The target is a Uma2 family endonuclease from an Acidobacteriota bacterium, possibly one domain of the full protein. The site lies mostly near its N-terminus, where loops, short helices and strands present a mix of nonpolar and charged groups.

Target sequence: MSLPKGRFILSVAEYLEGEKDSAVRHEYVAGQAYAMAGASARHNRIALNIAGRLNDLLAGGECETFISDMKVSVAPDLYYYPDVFVACDPPGGNDYVCTEPCLVVEVLSPSTERADRHEKLAAYRNCPSVREYALVSQDRMLVELHRRVGDGWQTELLTETDEHCAFDSVGLTLTLADIYRNVRFDEPAEA

Starting binder, a helical minibinder of 65 residues: MKTYEEVVKEILEAIKDIDEEIIEMFKEVMKRIPDVNLARKFGYKLEINLEAFKKFVREIYEEIK

Folding the sequences together gives this model.
Amino acid sequence: MSLPKGRFILSVAEYLEGEKDSAVRHEYVAGQAYAMAGASARHNRIALNIAGRLNDLLAGGECETFISDMKVSVAPDLYYYPDVFVACDPPGGNDYVCTEPCLVVEVLSPSTERADRHEKLAAYRNCPSVREYALVSQDRMLVELHRRVGDGWQTELLTETDEHCAFDSVGLTLTLADIYRNVRFDEPAEA
Amino acid sequence: MKTYEEVVKEILEAIKDIDEEIIEMFKEVMKRIPDVNLARKFGYKLEINLEAFKKFVREIYEEIK
């Protein structure tokens, strides 16, 4: 007797239940769970520089800033943990999953594969609530900012300390100097 | 994406010092169902914790027995 094909696939329900007991967080993509590696001090510092400014700006308003450990699901079979995101009222989902983020920020690790970046970019672009998606390098001063404009998207590549990264969705503008405050590039991003 | 052989090898190395009964059950399951998705699901269960892995091994073993 052969087992049903679905028995071999990790379902969304199995993933969500398993994550409650797991010491390691996993992103989930269409039946596969991917363990997340720990972040470097540099990665953490960049994320904190951005999240801190967002939180200070948005506190008490309709939008809320979240950091790592909060799940985002922009399609039924996708679960991610962005480094920083903002959701505005109503955020969608529940206390453990946000389904309608408006701003998403990822700090790239050296191990991030190019294919994974393209898949995530497509997923966030297909989510109507997402207005901006930022990819922040920890290996050099580089911010790749994607902004929804009408029915399409505009991409900015920011590389200079005095350039402005404008998160128009939430009304915050940071210089790259702000984003990279206390960040040194002459050390390895991973141990 | 890890191959079937890579996933099974990593699991076997990670569980080499546990209850021999579970190891033998896992080997029998993978021998009878050499499916990469099932192997990856076993890998995920092991990453949750050892008891989740053992439970899943026993469940599949009984379902194919």
């Amino acid at each position: 007797m052969s087992l049903p094909k679905g028995r071999f696939i990790l379902s969304v329900a199995e993933y969500l239940e398993g994550e409650k007991d797991s010491a390691v967080r996993h992103e989930y993509v269409a039946g596969q769970a991917y363990a997340m590696a720990g972040a470097s001090a540099r990665h953490n510092r960049i994320a904190l520089n951005i999240a801190g400014r967002l939180n200070d700006l948005l506190a008490g308003g309709e939008c809320e800033t979240f950091i790592s450990d909060m799940k985002v699901s922009v399609a039924p079979d996708l679960y991610y943990y962005p480094d920083v995101f903002v959701a505005c009222d109503p955020p969608g989902g529940n206390d453990y999953v946000c389904t309608e983020p408006c701003l998403v920020v990822e700090v790239l690790s050296p191990s991030t594969e190019r294919a994974d970046r393209h898949e995530k970019l497509a997923a966030y672009r297909n989510c109507p609530s997402v207005r901006e998606y930022a990819l922040v390098s920890q290996d050099r001063m580089l911010v790749e900012l994607h902004r929804r404009v009408g029915d399409g998207w505009q991409t900015e590549l920011l590389t200079e300390t005095d350039e402005h990264c404008a998160f128009d969705s939430v009304g915050l503008t940071l210089t790259l100097a702000d984003i990279y405050r206390n960040v040194r590039f002459d050390e390895p991003a991973e141990a | 994406m890890k191959t079937y052989e890579e996933v099974v090898k990593e699991i076997l190395e990670a569980i080499k010092d546990i209850d021999e009964e579970i190891i033998e059950m896992f080997k029998e399951v993978m021998k009878r169902i050499p499916d990469v998705n099932l192997a990856r699901k076993f890998g995920y269960k092991l990453e949750i914790n050892l008891e989740a892995f053992k439970k899943f091994v026993r469940e599949i073993y009984e379902e194919i027995k």

None of these binders has been made or tested, so every structure and outcome is computed. Each step modifies the current lead, initially the starting binder, and is compared with it. All changes are to the binder.

We begin with L38E+K41R in binder helix 3. L38 packs on target F8, while K41 forms a salt bridge with target E14 and hydrogen-bonds to the backbone of target R7 and I9. In silico, the pair should lower affinity sharply. No reliable pose emerges. A charge against phenylalanine is probably costly, though the bulkier arginine may also fit poorly.

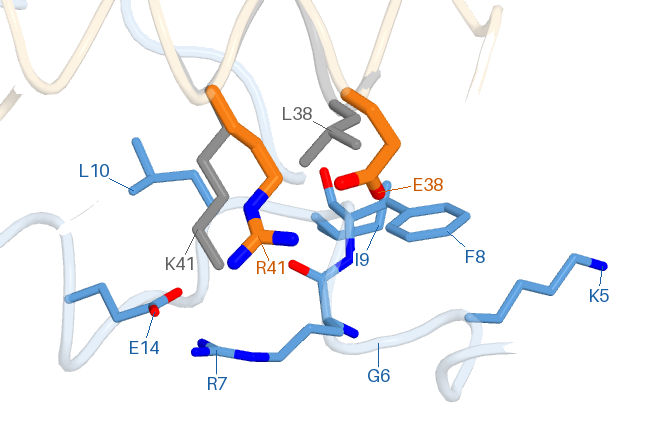
L38E+K41R overlaid on the lead's pose near target R7, F8, I9 and E14, with old side chains gray, new ones orange and target residues blue. Each close-up shows one of several predicted models, with close polar atoms joined by dashes; the discussion ignores those that don't recur across predictions.

E47D shortens a helix 3 side chain that hydrogen-bonds to target H26. With this change, the target is predicted to be held more tightly. Aspartate keeps that bond, packs against the histidine and adds a backbone hydrogen bond with target S22. The shorter acid seems to suit the spacing, and this becomes the current lead.

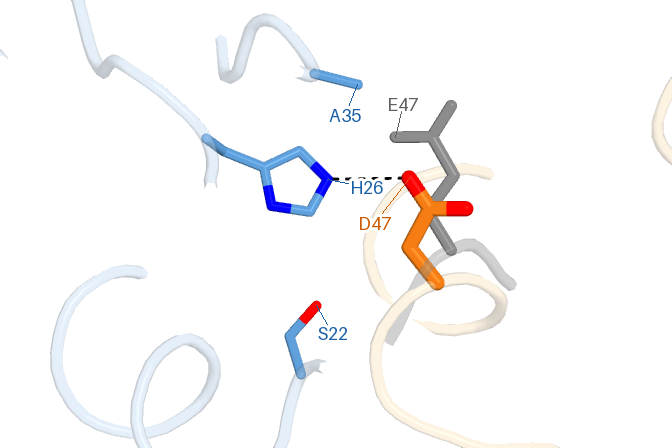
E47D with target S22, H26 and A35.

Next is M1T+F56W+E63Q. Binder M1 rests on target Y34; in helix 4, F56 grazes target R7, and E63 pairs with that arginine while touching target L3. Grafting these onto the lead greatly loosens its predicted grip. The placement becomes uncertain, perhaps through loss of the salt bridge or crowding by tryptophan.

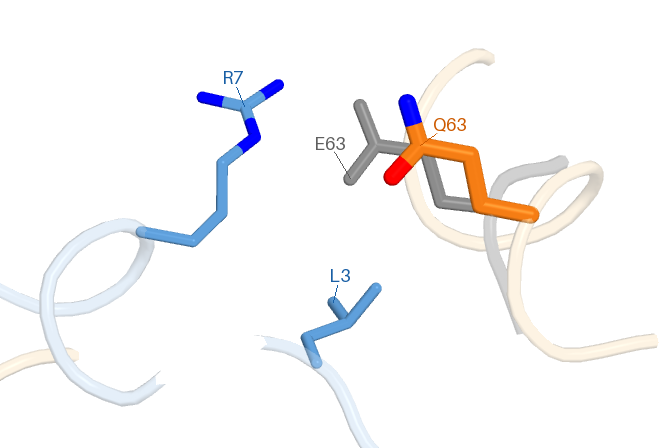
E63Q overlaid on the lead's pose, beside target L3 and R7.

D47N+F56A neutralizes the aspartate at target H26 and S22 and removes the ring near target R7. According to the prediction, the binder is worse at holding the target. Asparagine retains H26 but loses S22, and binder E59 and I60 lose R7. Either disturbance could outweigh the contacts gained elsewhere.

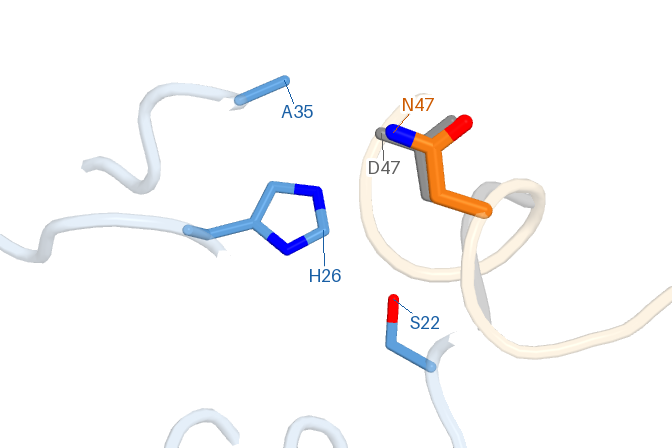
D47N with target S22, H26 and A35.

Now consider I33V+D35N+Y44F. Binder loop residues I33 and D35 touch target F8, and I33 also reaches target L3. Y44, in helix 3, sits among target L10, Y15, G18, H26 and A33, hydrogen-bonding to target Y15 and E19. The variant's predicted affinity increases. All three positions keep their packing, although F44 gives up the hydrogen bonds, and binder R40 gains contact with target Y34. The ring apparently matters more than its hydroxyl, but no one change can claim the gain. All three carry forward.

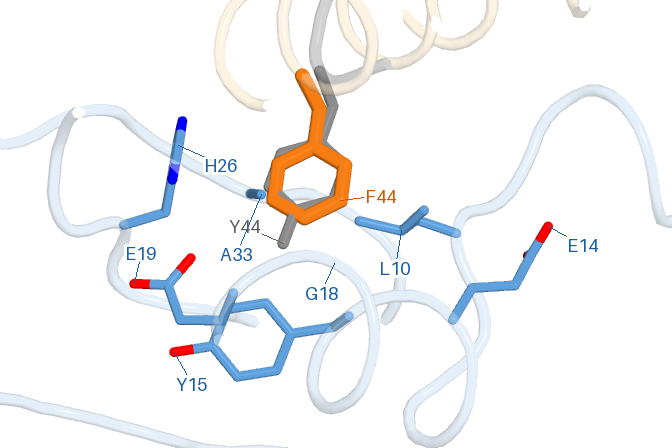
Y44F among target L10, Y15, G18, E19, H26 and A33.

I48A+F56Y trims a side chain lying on target G18 and adds a hydroxyl to the ring near target R7. In silico, this should raise affinity. A48 still meets G18, Y56 packs on R7 and hydrogen-bonds to its backbone, and binder K41 gains a bond to the backbone of target G6. A small residue facing glycine may let the helix settle closer. Both changes join the lead.

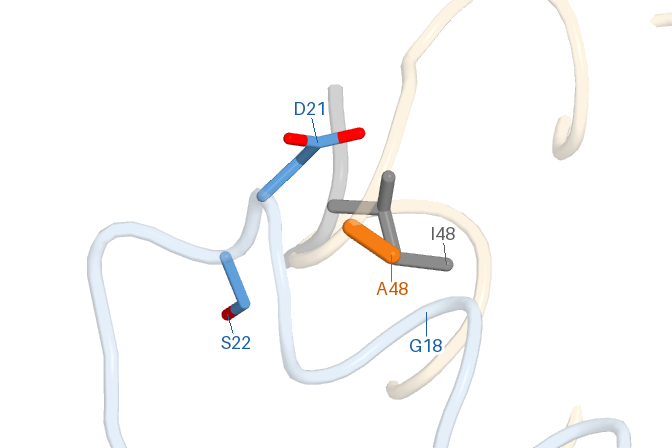
I48A with target G18, D21 and S22.

D19P+I60V alters a binder loop residue with no stable target contact and a helix 4 residue touching target L3 and R7. The target should be held about equally tightly. Proline makes no stable contact either, and valine keeps only L3, suggesting that the R7 contact is dispensable here. The lead stays.

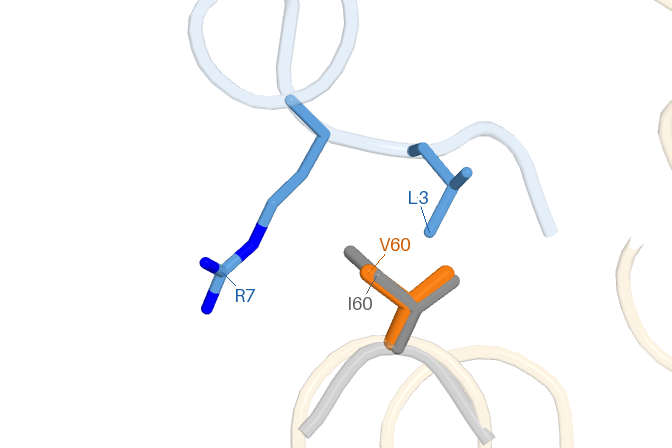
I60V with target L3 and R7.

In M1S+K45F+A52K, binder M1 brushes target Y34, E113 and D116, K45 forms a salt bridge with target E14, and A52 has no steady partner. The combination loosens the modelled grip. S1 touches Y34 and makes a backbone hydrogen bond with E113, F45 turns to target L10, and K52 skims target E17 and G18. These may not repay the lost salt bridge, the broken K41 bond to target G6 and the lost Y56 packing on target R7.

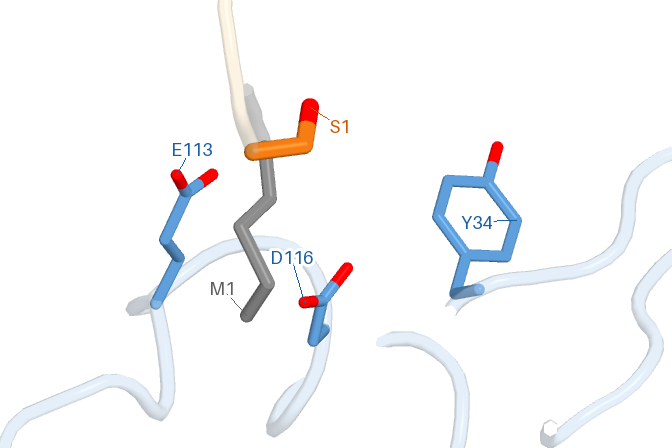
M1S with target Y34, E113 and D116.

The next step takes I60V alone, shortening the residue against target L3 and R7. The prediction makes the binder essentially no better or worse. Valine again touches only L3, so the extra carbon seems to contribute little. The lead keeps isoleucine.

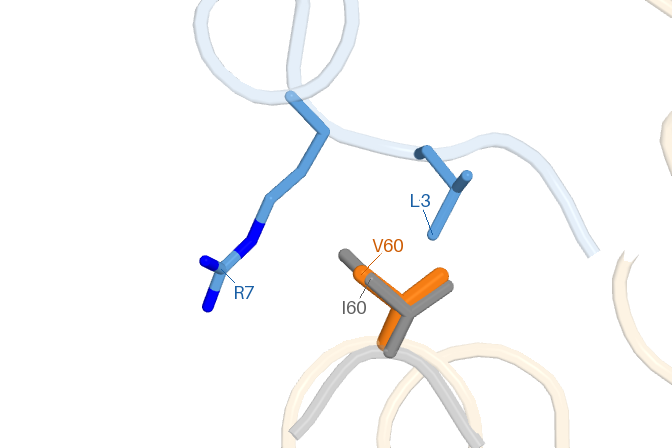
I60V on its own, beside target L3 and R7.

E20K+K45F reverses a binder helix 2 charge away from the interface and replaces the lysine paired with target E14. Predicted affinity falls steeply. F45 again settles on target L10, the same G6 and R7 contacts disappear, and binder R40 leaves target A33. Both K45F variants suffer, which suggests that lysine belongs here, though neither isolates the change.

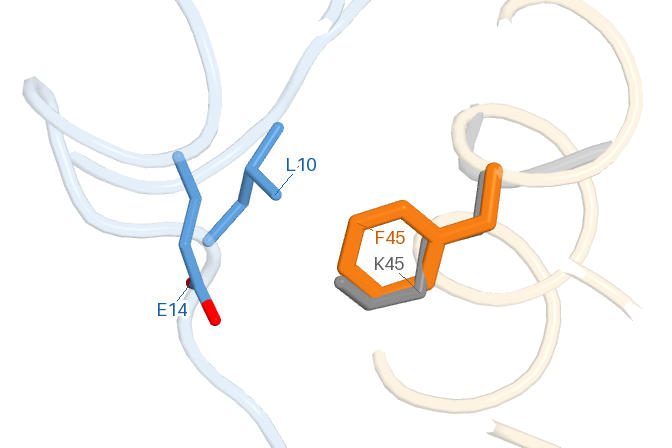
K45F with target L10 and E14.

M1S+K54E replaces the binder's lightly touching first residue and a helix 4 lysine with no steady target contact. In silico, the pair should lower affinity. S1 makes a backbone hydrogen bond with target E113, and E54 finds no partner. The contacts offer no clear explanation.

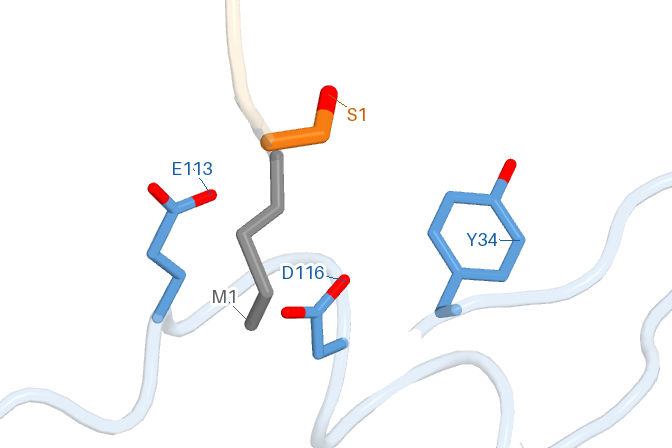
M1S near target Y34, E113 and D116.

L38I+R40Y changes the leucine on target F8 and an arginine that hydrogen-bonds to target Q32 while lying along target A33 and Y34. The target is expected to be held far more weakly. I38 still touches F8, but Y40 keeps only Y34. Tyrosine probably cannot mimic arginine's flexible stem and polar tip, and β-branched isoleucine may also suit the helix less well.

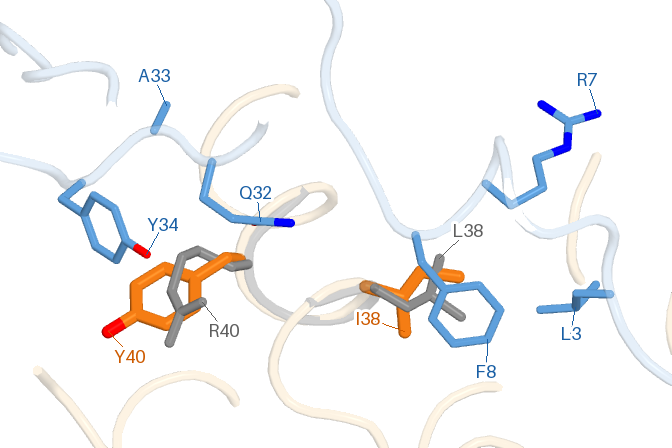
L38I+R40Y with target F8, Q32, A33 and Y34.

F44A removes the ring nestled among target L10, Y15, G18, H26 and A33. This greatly loosens the predicted grip, and no dependable pose remains. Because the change stands alone, it marks the ring as an anchor: a methyl group presumably leaves the pocket largely empty.

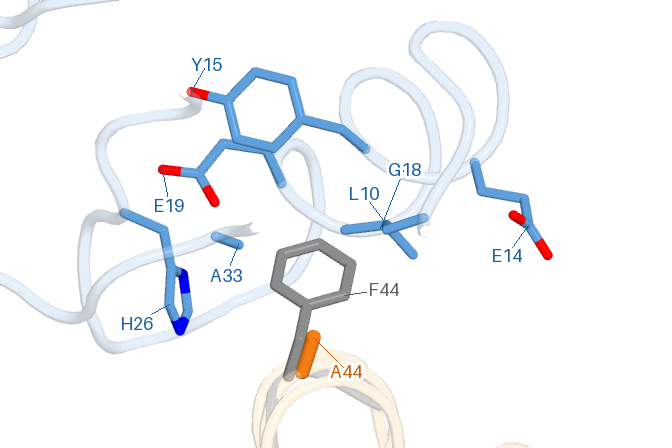
F44A overlaid on the lead's pose, among target L10, Y15, G18, H26 and A33.

R40L+Y56F+E63D alters the arginine at target Q32 and two partners of target R7, the tyrosine and a glutamate. According to the prediction, the binder becomes much worse at holding the target. Its position is unresolved. Leucine's side chain cannot hydrogen-bond to Q32, and aspartate may be too short to reach R7.

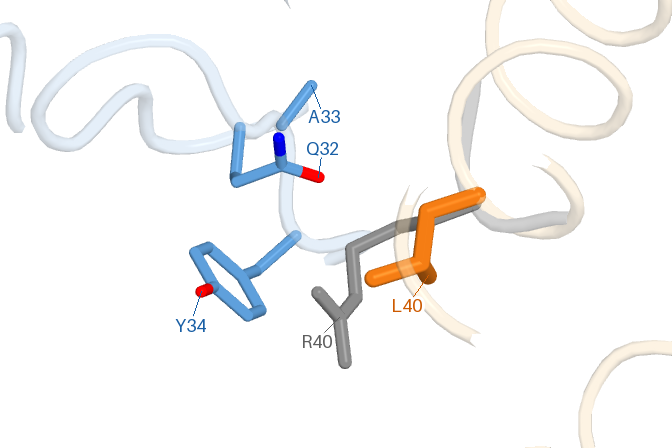
R40L overlaid on the lead's pose, beside target Q32, A33 and Y34.

D17G+R32K+Y56F changes two binder residues without steady target contacts, plus the tyrosine bonded to the backbone of target R7. Predicted affinity is roughly maintained, and the lead stands. G17 and K32 remain unengaged, while F56 only brushes R7. The hydroxyl thus looks optional, which points to R40L or E63D in the previous step and hints that I48A mattered in the earlier gain.

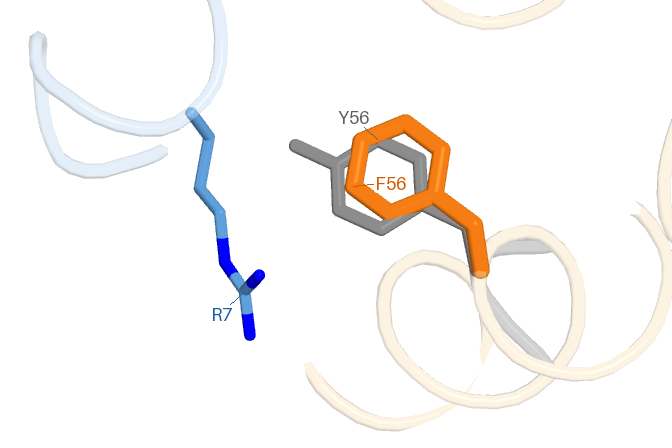
Y56F with target R7.

N35M+E63H replaces the loop asparagine on target F8 and the glutamate contacting target L3 and R7. In silico, affinity should drop sharply. The model finds no convincing pose. Histidine offers arginine no negative charge, and every variant altering E63 has fared badly, though always alongside other changes.

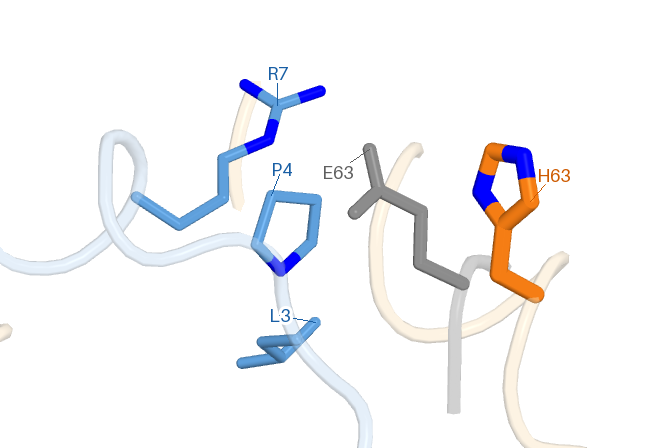
E63H overlaid on the lead's pose, near target L3, P4 and R7.

M1A+L38M+I64V changes the binder's first residue near target Y34, the leucine on target F8 and the helix 4 isoleucine on target L3. The target should be held more weakly. A1 makes a backbone hydrogen bond with target E113, V64 keeps L3, and M38 touches both F8 and target R7, while binder Y56 loses its R7 packing. Methionine may intrude there, but the cause is not isolated.

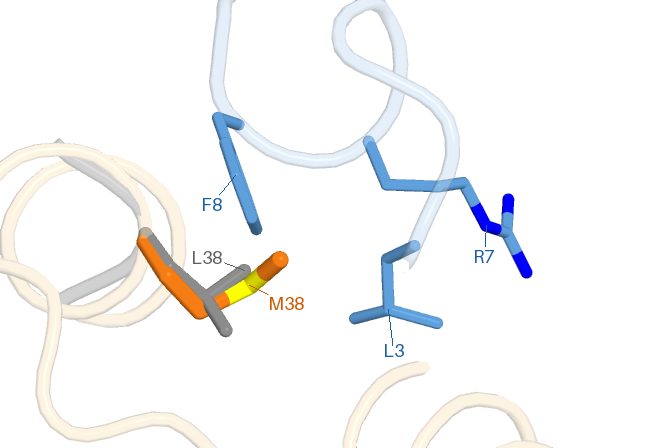
L38M with target L3, R7 and F8.

The best design overall carries I33V+D35N+Y44F+E47D+I48A+F56Y. It is predicted to bind far better than the starting binder, with a confidently modelled interface.

Final sequence: MKTYEEVVKEILEAIKDIDEEIIEMFKEVMKRVPNVNLARKFGFKLDANLEAFKKYVREIYEEIK

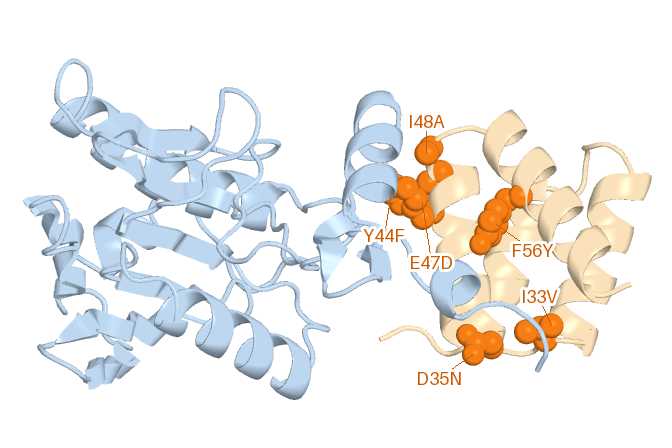
The final complex, with the target pale blue, the binder pale orange and side chains differing from the start as orange spheres.

What does this target want? The predictions favor an aromatic anchor at binder position 44, in the pocket around target L10 and Y15, with a short acid at 47 for target H26 and probably a small residue at 48 over target G18. They favor keeping binder K41 and K45 for target E14, R40 for target Q32, and E59 and E63 for target R7. Binder V33, L38, I60 and I64 give nonpolar cover to target L3 and F8, with N35 also resting on F8. Position 60 tolerates valine, and 56 accepts tyrosine or phenylalanine.

The clearest thing to avoid is stripping the ring from position 44. Replacing binder M1, L38, R40, K45 or E63 also looks unfavorable in the predictions, although that evidence comes only from combined changes.